Researcher: A helix-borne tyrosine, flanked by hydrophobic side chains and ringed by charged ones, marks this site on a TetR/AcrR family transcriptional regulator from Lactobacillaceae. The binder is a nanobody, numbered sequentially rather than by an antibody scheme.

Target: MQCNEIDERIFTAFVLVIKESSSYSKITLISVANKLGMSRQALYKTHYQSIDELVIALHYFIDQNPQMKLKKFLSQQAAYQHTDLIHFFAEEILPDLYSKRQCLQILYKGIACPPWTRFIMKSYIDILEPYFKGSEAKTGLSVEFMMQLAVTQTLTIIANWMNQPKPENPATFSKKFIFLMTHSINDLISINPD

Starting nanobody: QVKLEESGGGSVQTGGSLRLTCAASGRTSRIDAMGWFRQAPGKEREFVSGISRDGSSTGYADSVKGRFTISRDNAKNTVDLQMNSLKPEDTAIYYCAAGLFDIPTRPAWLYNYWGQGTQVTVSS

Co-folded model of the target and the binder:
Amino acid sequence: MQCNEIDERIFTAFVLVIKESSSYSKITLISVANKLGMSRQALYKTHYQSIDELVIALHYFIDQNPQMKLKKFLSQQAAYQHTDLIHFFAEEILPDLYSKRQCLQILYKGIACPPWTRFIMKSYIDILEPYFKGSEAKTGLSVEFMMQLAVTQTLTIIANWMNQPKPENPATFSKKFIFLMTHSINDLISINPD
Amino acid sequence: QVKLEESGGGSVQTGGSLRLTCAASGRTSRIDAMGWFRQAPGKEREFVSGISRDGSSTGYADSVKGRFTISRDNAKNTVDLQMNSLKPEDTAIYYCAAGLFDIPTRPAWLYNYWGQGTQVTVSS
Repeated sequence: MQCNEIDERIFTAFVLVIKESSSYSKITLISVANKLGMSRQALYKTHYQSIDELVIALHYFIDQNPQMKLKKFLSQQAAYQHTDLIHFFAEEILPDLYSKRQCLQILYKGIACPPWTRFIMKSYIDILEPYFKGSEAKTGLSVEFMMQLAVTQTLTIIANWMNQPKPENPATFSKKFIFLMTHSINDLISINPD
Repeated sequence: QVKLEESGGGSVQTGGSLRLTCAASGRTSRIDAMGWFRQAPGKEREFVSGISRDGSSTGYADSVKGRFTISRDNAKNTVDLQMNSLKPEDTAIYYCAAGLFDIPTRPAWLYNYWGQGTQVTVSS
């Protein structure tokens, strides 16, 4: 199932309220309802009962296309036979995230808390775990360990991208993403800093 | 992969009671909130009730408050919906749903796993 047109209007209003607010903790359903021209009671009874529920819904809205594309890529490998997962993510997923950058900047600045981060990890681990089953033999670490590492690394890169005052466009950032995902920490640091 | 199976549907007279059970199997440690939705012919699927993993948070549609009670048994991996004082308007296919968040949300599109549904028919 997908969100409907009224949900998208609610998300647009929510983003505007967050941008106009000095603090995330001061955002209320009343302020969102006012931006929509809707009563708090109407929003509460038929759509969302808390800001936390609205944040969860906004996350699903942002992630719908990325998850659909990732599932398709992983299930239809023959159609993507010459593209690895990291390049696919950089070329197909990062543009989707960029199109939602105003929402993501808010989520990573004001809501970067364990429940939201945990949801992201659960969503992607659930999708990717079957494809990491060979990693135990390579590393001596559990599939769960390796999946959490990979997902956390990806989320950290995206969070820092969205926390830039003006996130780089995906044509430029995709190359940096691929570089970060294909090199070790030793490759990325200076042993003898000036 | 999570599988949800509903049971307990059937036909009952107005004012009667039914108890629906949803059994979850597979990777049930990944799901948190669970709930019930229903769909009458020609209508959109609508929220009926939801419950958090530990049962501390529950939600009900206004149309069923005071008549329906949701409960959860994590040892059995089941969620039950006790439906009392049934009305003809309660006639629908009832679907069990499970999500990755531990807030029983009302919008159906937020739930990741769905059962195939069980018919409830309330006759006059």

Modeller: Nothing here is measured; every structure and every effect on binding is computed. The tyrosine is the target's Y60, which the nanobody's CDR3 meets with F101, W109 and L110. Mutated residues are always the nanobody's, and their partners the target's. Each trial builds on the template, meaning the best design so far.

Researcher: Is R30→W/I103→P/T105→R/A108→S predicted to bind worse than the starting design?

Modeller: Yes, far worse. R30 in CDR1 forms salt bridges with D126 and E129, while in CDR3, I103 touches I56, T105 touches E53 and A108 touches M1. Tryptophan cannot pair with those acids, and proline may bend the loop, but the variant has no reliable placement to confirm either.

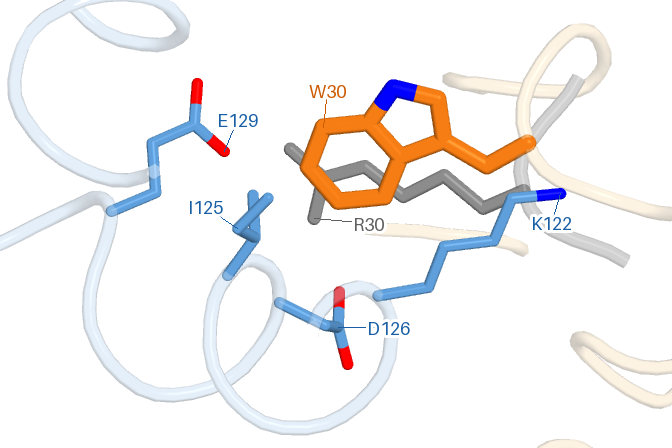
R30→W near target D126 and E129, with the old side chain gray, the new one orange and target residues blue. Throughout, dashed lines are the polar contacts of just the one model drawn; a bond that most other predictions lack is treated as absent in the text.

Researcher: Tell me what L100→P/F101→M/I103→W/L110→Q does to affinity.

Modeller: It sharply lowers predicted affinity. These CDR3 residues cover a largely hydrophobic surface including I56, A57, Y60 and F119, and L100's backbone hydrogen-bonds to K122. No dependable pose emerges; a stiffened backbone and a polar glutamine may both suit that surface poorly.

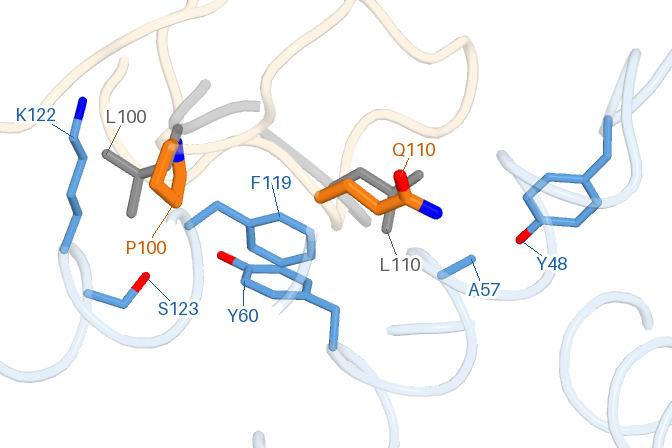
L100→P and L110→Q near target A57, Y60, F119 and K122.

Researcher: Does L100→I/F101→L/L110→F/Y113→R lose or gain affinity?

Modeller: It loses predicted affinity, and its placement is uncertain. Y113 gives up a hydrogen bond to D126, although arginine could pair with that acid. The other mutations keep hydrophobic character but change shape around Y60 and F119, so greasiness alone may not suffice.

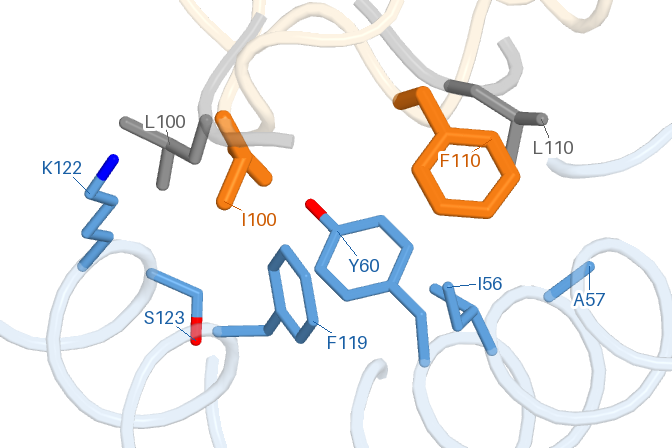
L100→I and L110→F near target A57, Y60 and F119.

Researcher: Is D32→I/F101→M/L110→Y a worse binder than the template?

Modeller: Yes, it is predicted to be much worse. Isoleucine cannot keep the salt bridge from CDR1's D32 to K122, methionine removes the ring beside Y60, and tyrosine adds bulk by A57. Without a trustworthy complex, I cannot apportion blame.

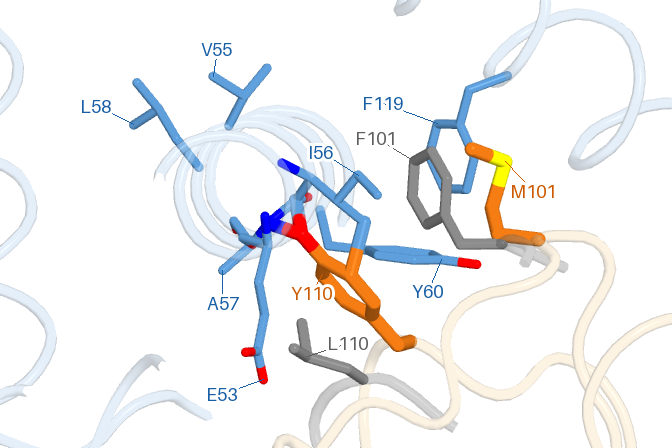
L110→Y and F101→M near target I56, A57, Y60 and F119.

Researcher: What does F101→L/I103→L/R106→A/W109→F do to affinity?

Modeller: Predicted affinity drops steeply, with no settled pose. W109 lies against F11, A57, Y60 and F61 and hydrogen-bonds to D7, whereas phenylalanine is smaller and has no donor. Alanine also forfeits R106's hydrogen bond to Q49, and both residues touching I56 change.

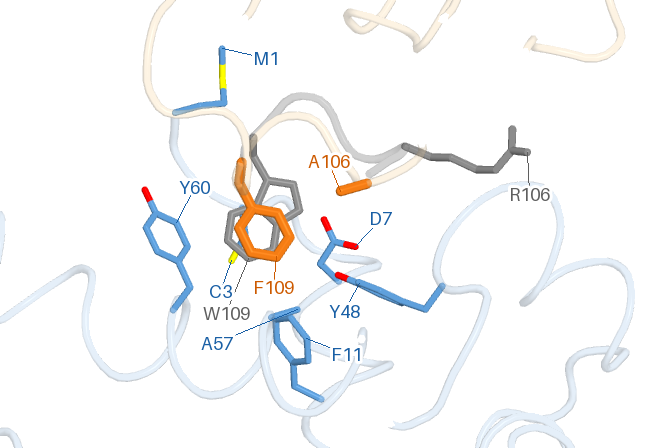
W109→F and R106→A near target D7, F11, Y48 and Y60.

Researcher: Does L100→T/P107→K/Y113→R gain or lose against the template?

Modeller: It gains greatly in predicted affinity and becomes the template. T100 gives up leucine's F119 contact and backbone bond to K122, but hydrogen-bonds to Y60. Where P107 just rested against Y48, K107 adds a salt bridge to D7 and a hydrogen bond to H47. R113 turns the hydrogen bond with D126 into a salt bridge, and the unchanged T105 now hydrogen-bonds to E53. Better polar pairing probably explains the gain, though no mutation is isolated.

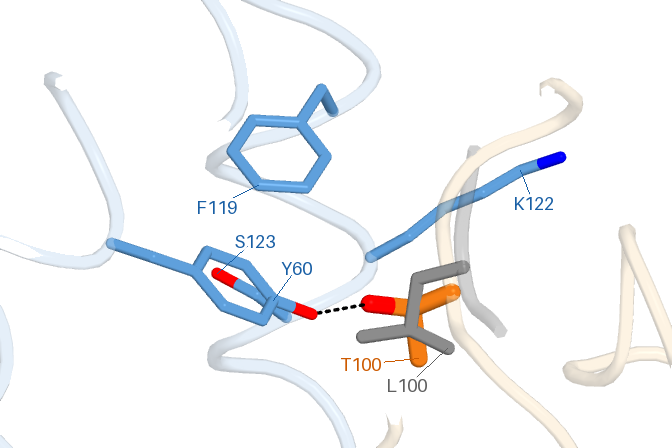
L100→T near target Y60, F119, K122 and S123.

Researcher: Is D32→E/F101→L/T105→K worse at binding than this template?

Modeller: Yes, the prediction is worse. E32 keeps the K122 salt bridge, and L101 still reaches I56, Y60 and F119. The clearest loss is T105's hydrogen bond to E53: lysine finds no lasting partner despite its complementary charge, perhaps because it is too long.

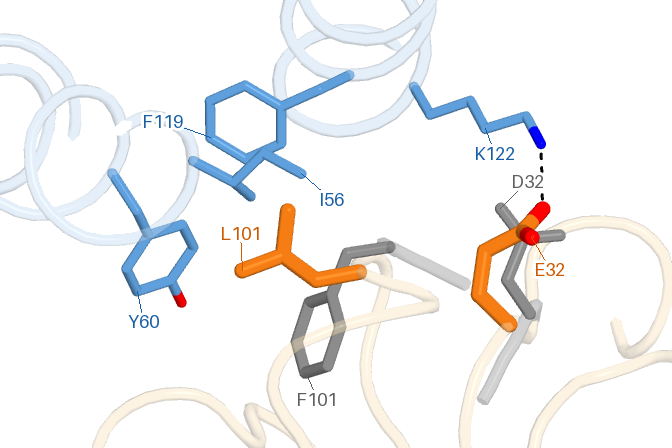
F101→L and D32→E near target I56, Y60, F119 and K122.

Researcher: Tell me how T100→S/R106→W/W109→E/R113→H affects affinity.

Modeller: It lowers predicted affinity greatly and leaves the pose unresolved. Glutamate replaces W109's broad ring with a negative charge, in a position surrounded by aromatics and next to D7. Histidine is unlikely to sustain R113's salt bridge. Serine keeps T100's hydroxyl, and R106 only grazes the target here, so those mutations look less suspect.

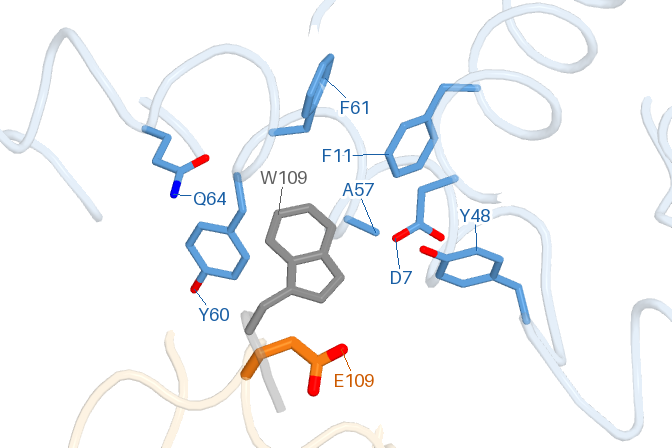
W109→E near target D7, F11, Y60 and F61.

Researcher: Does R30→G/D102→G/I103→L/A108→M lose or gain affinity?

Modeller: It gains predicted affinity, and all these mutations carry forward. G30 surrenders the salt bridges to D126 and E129. G102 brushes F119 where aspartate had no steady partner, L103 keeps E53 but leaves D52 and I56, and M108 loses the touch on M1. Those contacts don't explain the gain. The glycines may let the loops settle differently, since T100 adds a backbone bond to Y60 and a contact with D126, and CDR1's R27 lies against E129.

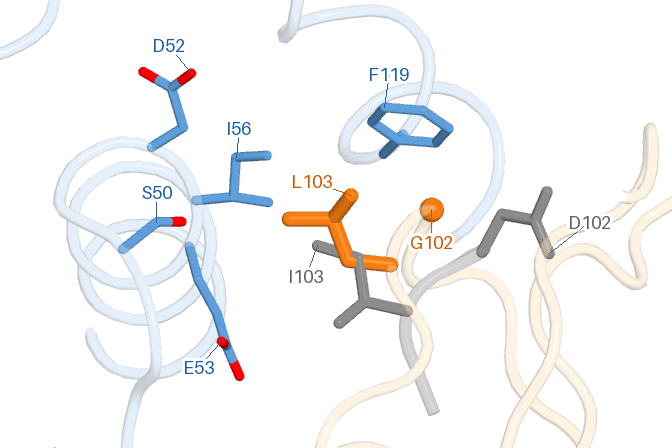
I103→L and D102→G near target D52, E53, I56 and F119.

Researcher: Does S29→D/T105→Y/R106→A bind worse than the template?

Modeller: Yes, far worse in the prediction, with no credible placement. S29 in CDR1 only skims K122, but T105 hydrogen-bonds to E53 and R106 lies along T46 and Q49. A bulky tyrosine and a short alanine may undo that side of CDR3's fit.

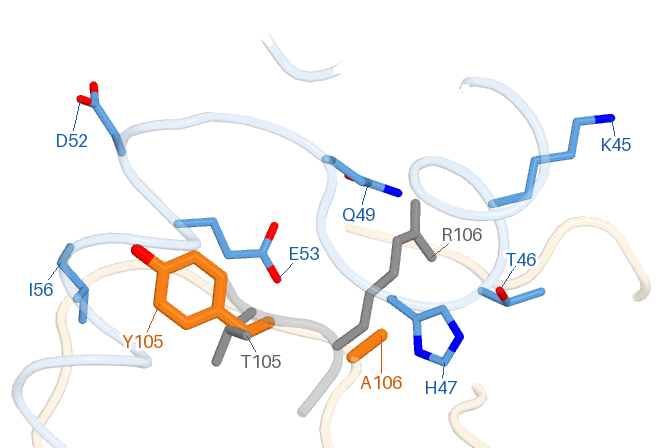
R106→A and T105→Y near target T46, Q49 and E53.

Researcher: What happens to affinity with S29→L/I31→V/L103→R/N112→S?

Modeller: Predicted affinity falls a long way. L29 finds I125 and E144, while V31 loses a faint touch on K122. R103 leaves E53 and merely brushes Q49, S112 drops asparagine's hydrogen bond to D126, and F101 loses its backbone bond to Y60. New contacts at the edge apparently cannot offset those losses.

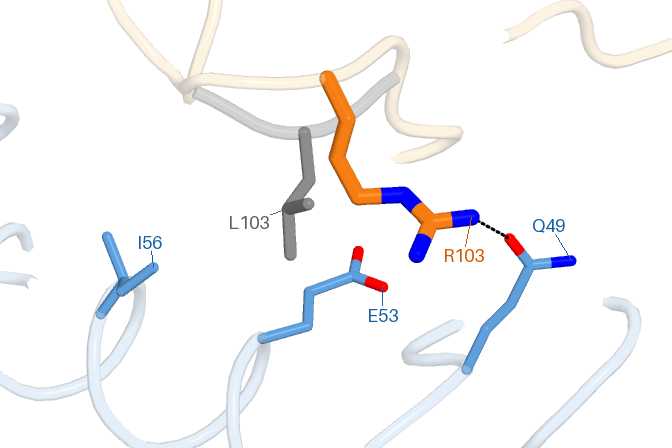
L103→R near target Q49, E53 and I56.

Researcher: Is D32→S/R53→G/T100→R/G102→A a loss or a gain?

Modeller: A large predicted loss. S32 abandons F119 and the K122 salt bridge, and A102 makes no steady contact. Removing CDR2's R53 relieves a like-charge approach to K122, but R100 creates another with K71 and gives up threonine's bonds to Y60. F101 loses its bond to Y60 too, suggesting that the middle of the interface loosens.

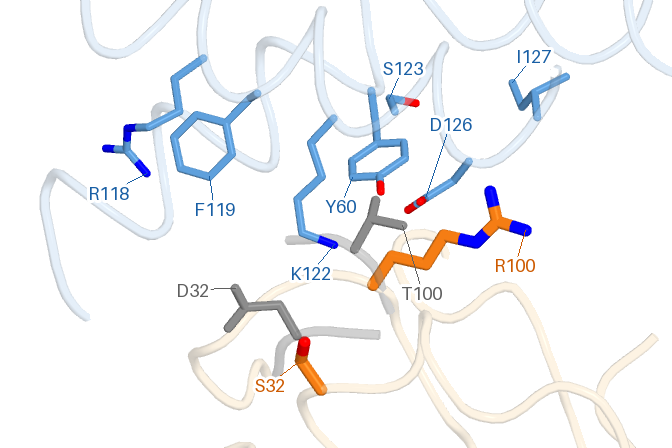
T100→R and D32→S near target Y60, F119 and K122.

Researcher: Is G30→W/T100→L/K107→P/R113→Y worse at binding than the template?

Modeller: Yes, it is expected to bind more weakly. The CDR3 mutations restore the starting residues, losing T100's hydrogen bonds to Y60 and the salt bridges to D7 and D126. The framework's D62 also loses its salt bridge to K45. W30 reaches M121, K122 and E144, but that added surface does not appear to compensate.

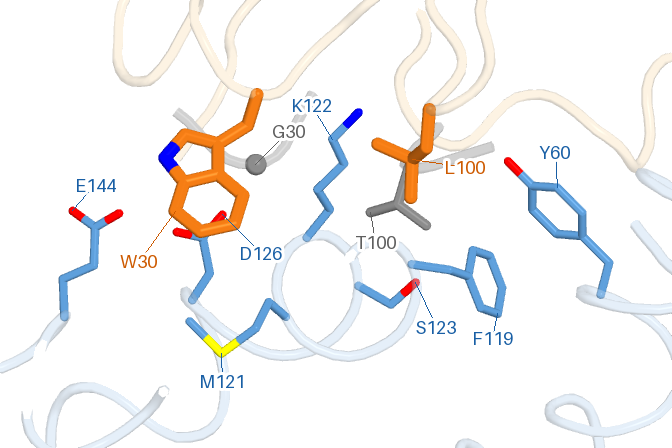
T100→L and G30→W near target Y60, M121, K122 and E144.

Researcher: Tell me what S29→K/D32→V/R106→N does to affinity.

Modeller: It cuts predicted affinity heavily, and the pose is unreliable. Valine removes the acid paired with K122, while K29 puts a positive charge near that same lysine, a plausibly poor combination. Asparagine may also be too short to follow R106 along T46 and Q49.

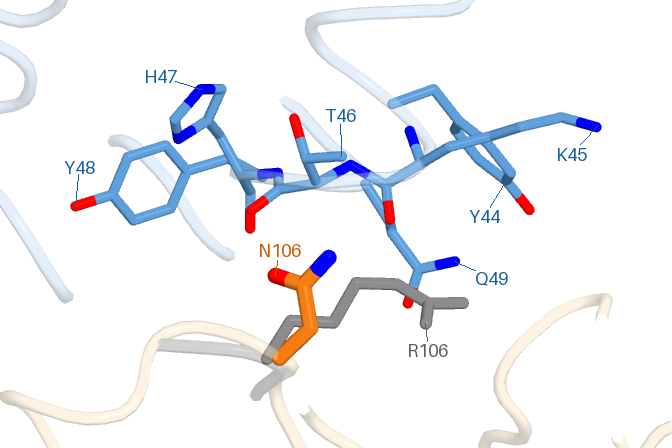
R106→N, with the variant laid onto the template's pose, near target T46 and Q49.

Researcher: Does R27→S/G30→N/R113→S lose or gain affinity?

Modeller: It loses a great deal of predicted affinity. R27's salt bridge to E129 and R113's to D126 both vanish. S27 and N30 only graze the target, and S113 has no steady partner. This acidic patch seems to need long, positive side chains.

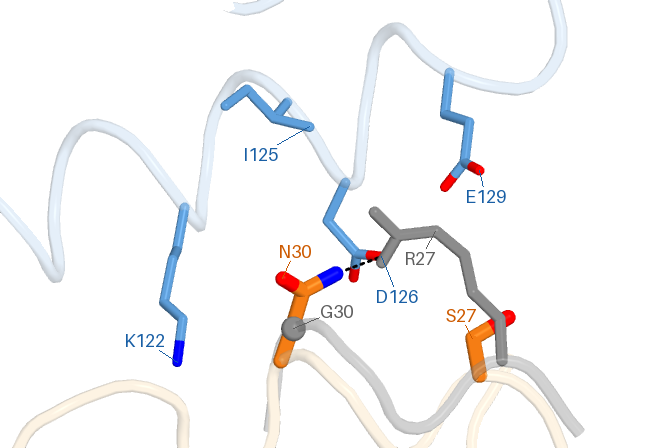
R27→S and G30→N near target K122, D126 and E129.

Researcher: Is S29→N/I31→T/T100→Y/L103→D worse than the template?

Modeller: Yes, its computed binding is far worse. N29 hydrogen-bonds to K122's backbone, and Y100 reaches F119 and bonds to D126, but threonine's bonds to Y60 are gone. T31 makes no steady contact, D103 leaves E53, possibly repelled, and F101 slips off E53 and A57. The new bonds seem a poor exchange.

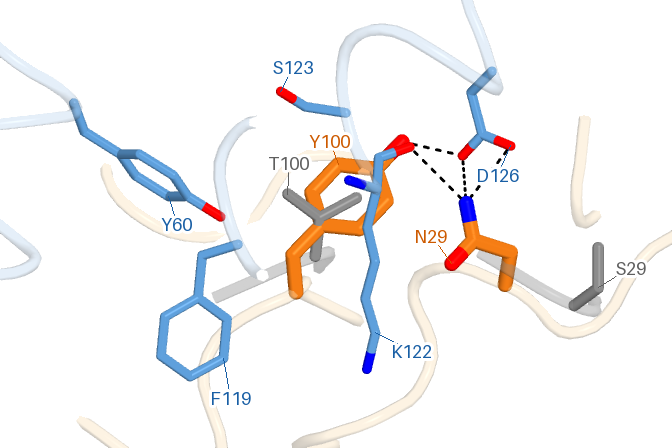
T100→Y and S29→N near target Y60, F119, K122 and D126.

Researcher: How does T100→P/F101→L/R106→P/R113→Y change affinity?

Modeller: It lowers predicted affinity drastically. P100, lacking both a hydroxyl and a backbone NH, touches only F119. L101 keeps E53 and I56 but loses A57 and Y60, so neither position holds that tyrosine. P106 scarcely reaches T46, Y113 trades the D126 salt bridge for a hydrogen bond, and T105's bond to E53 disappears.

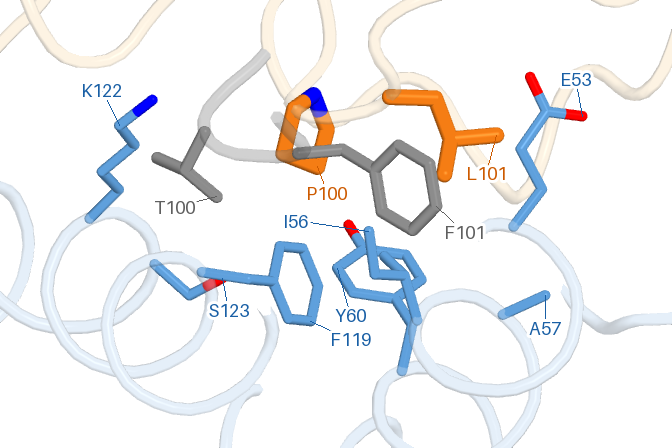
T100→P and F101→L near target I56, A57, Y60 and F119.

Researcher: Does R27→S/L103→M/T105→G/K107→L lose or gain affinity?

Modeller: It loses heavily in predicted affinity, with no convincing pose. Methionine is a mild substitute for L103, but the other mutations remove the groups pairing R27 with E129, T105 with E53, and K107 with D7 and H47. Losing partners for several acids at once is the likely cause.

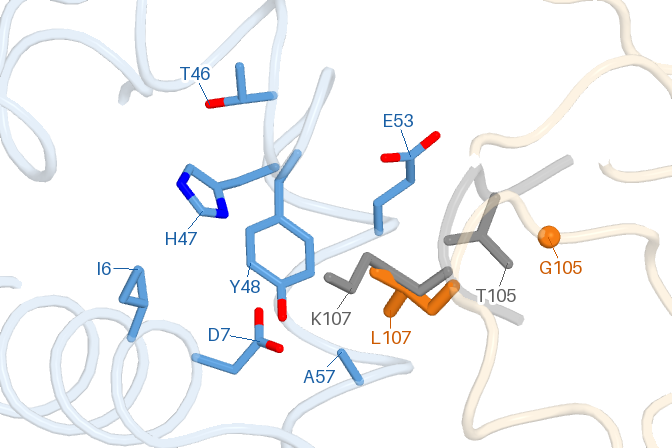
K107→L and T105→G near target D7, H47, Y48 and E53.

Researcher: Which design comes out best overall?

Modeller: The one combining L100→T/P107→K/Y113→R with R30→G/D102→G/I103→L/A108→M. It is predicted to bind far better than the start, with a confidently modelled interface.

Final nanobody: QVKLEESGGGSVQTGGSLRLTCAASGRTSGIDAMGWFRQAPGKEREFVSGISRDGSSTGYADSVKGRFTISRDNAKNTVDLQMNSLKPEDTAIYYCAAGTFGLPTRKMWLYNRWGQGTQVTVSS

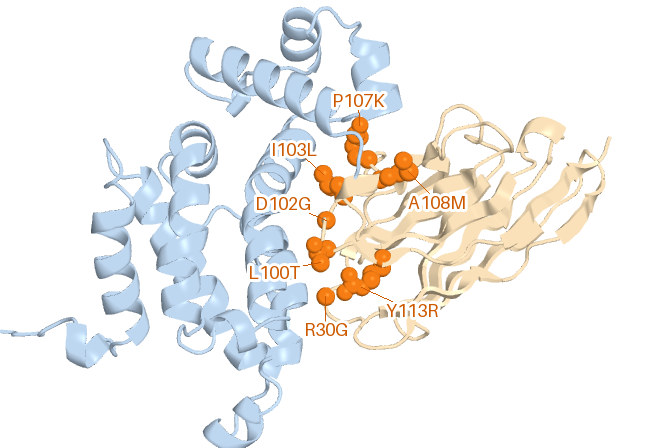
The whole final complex, with the target pale blue, the nanobody pale orange and side chains that differ from the start as orange spheres.

Researcher: What does this target want from a binder?

Modeller: The predictions favor an aromatic core with well-placed polar partners. The nanobody's F101 covers I56, A57 and Y60, L110 adjoins Y60, and W109 lies against F11, Y60 and F61 while bonding to D7 and Y48. Small hydroxyl side chains suit positions 100 and 105, where threonines bond to Y60 and E53.

Around that core, they favor positive residues at 27, 107 and 113 for the target's E129, D7 and D126, and acids at 32 and 62 for K122 and K45. L103, R106 and N112 add supporting contacts with E53, Q49 and D126.

They disfavor replacing the core aromatics, putting proline or bulk at 100, charging 103, and stripping those salt bridges, although R30's can be given up. Extra CDR1 contacts do not rescue variants weakened elsewhere. Because every trial changes several residues, these preferences are inferred from combinations.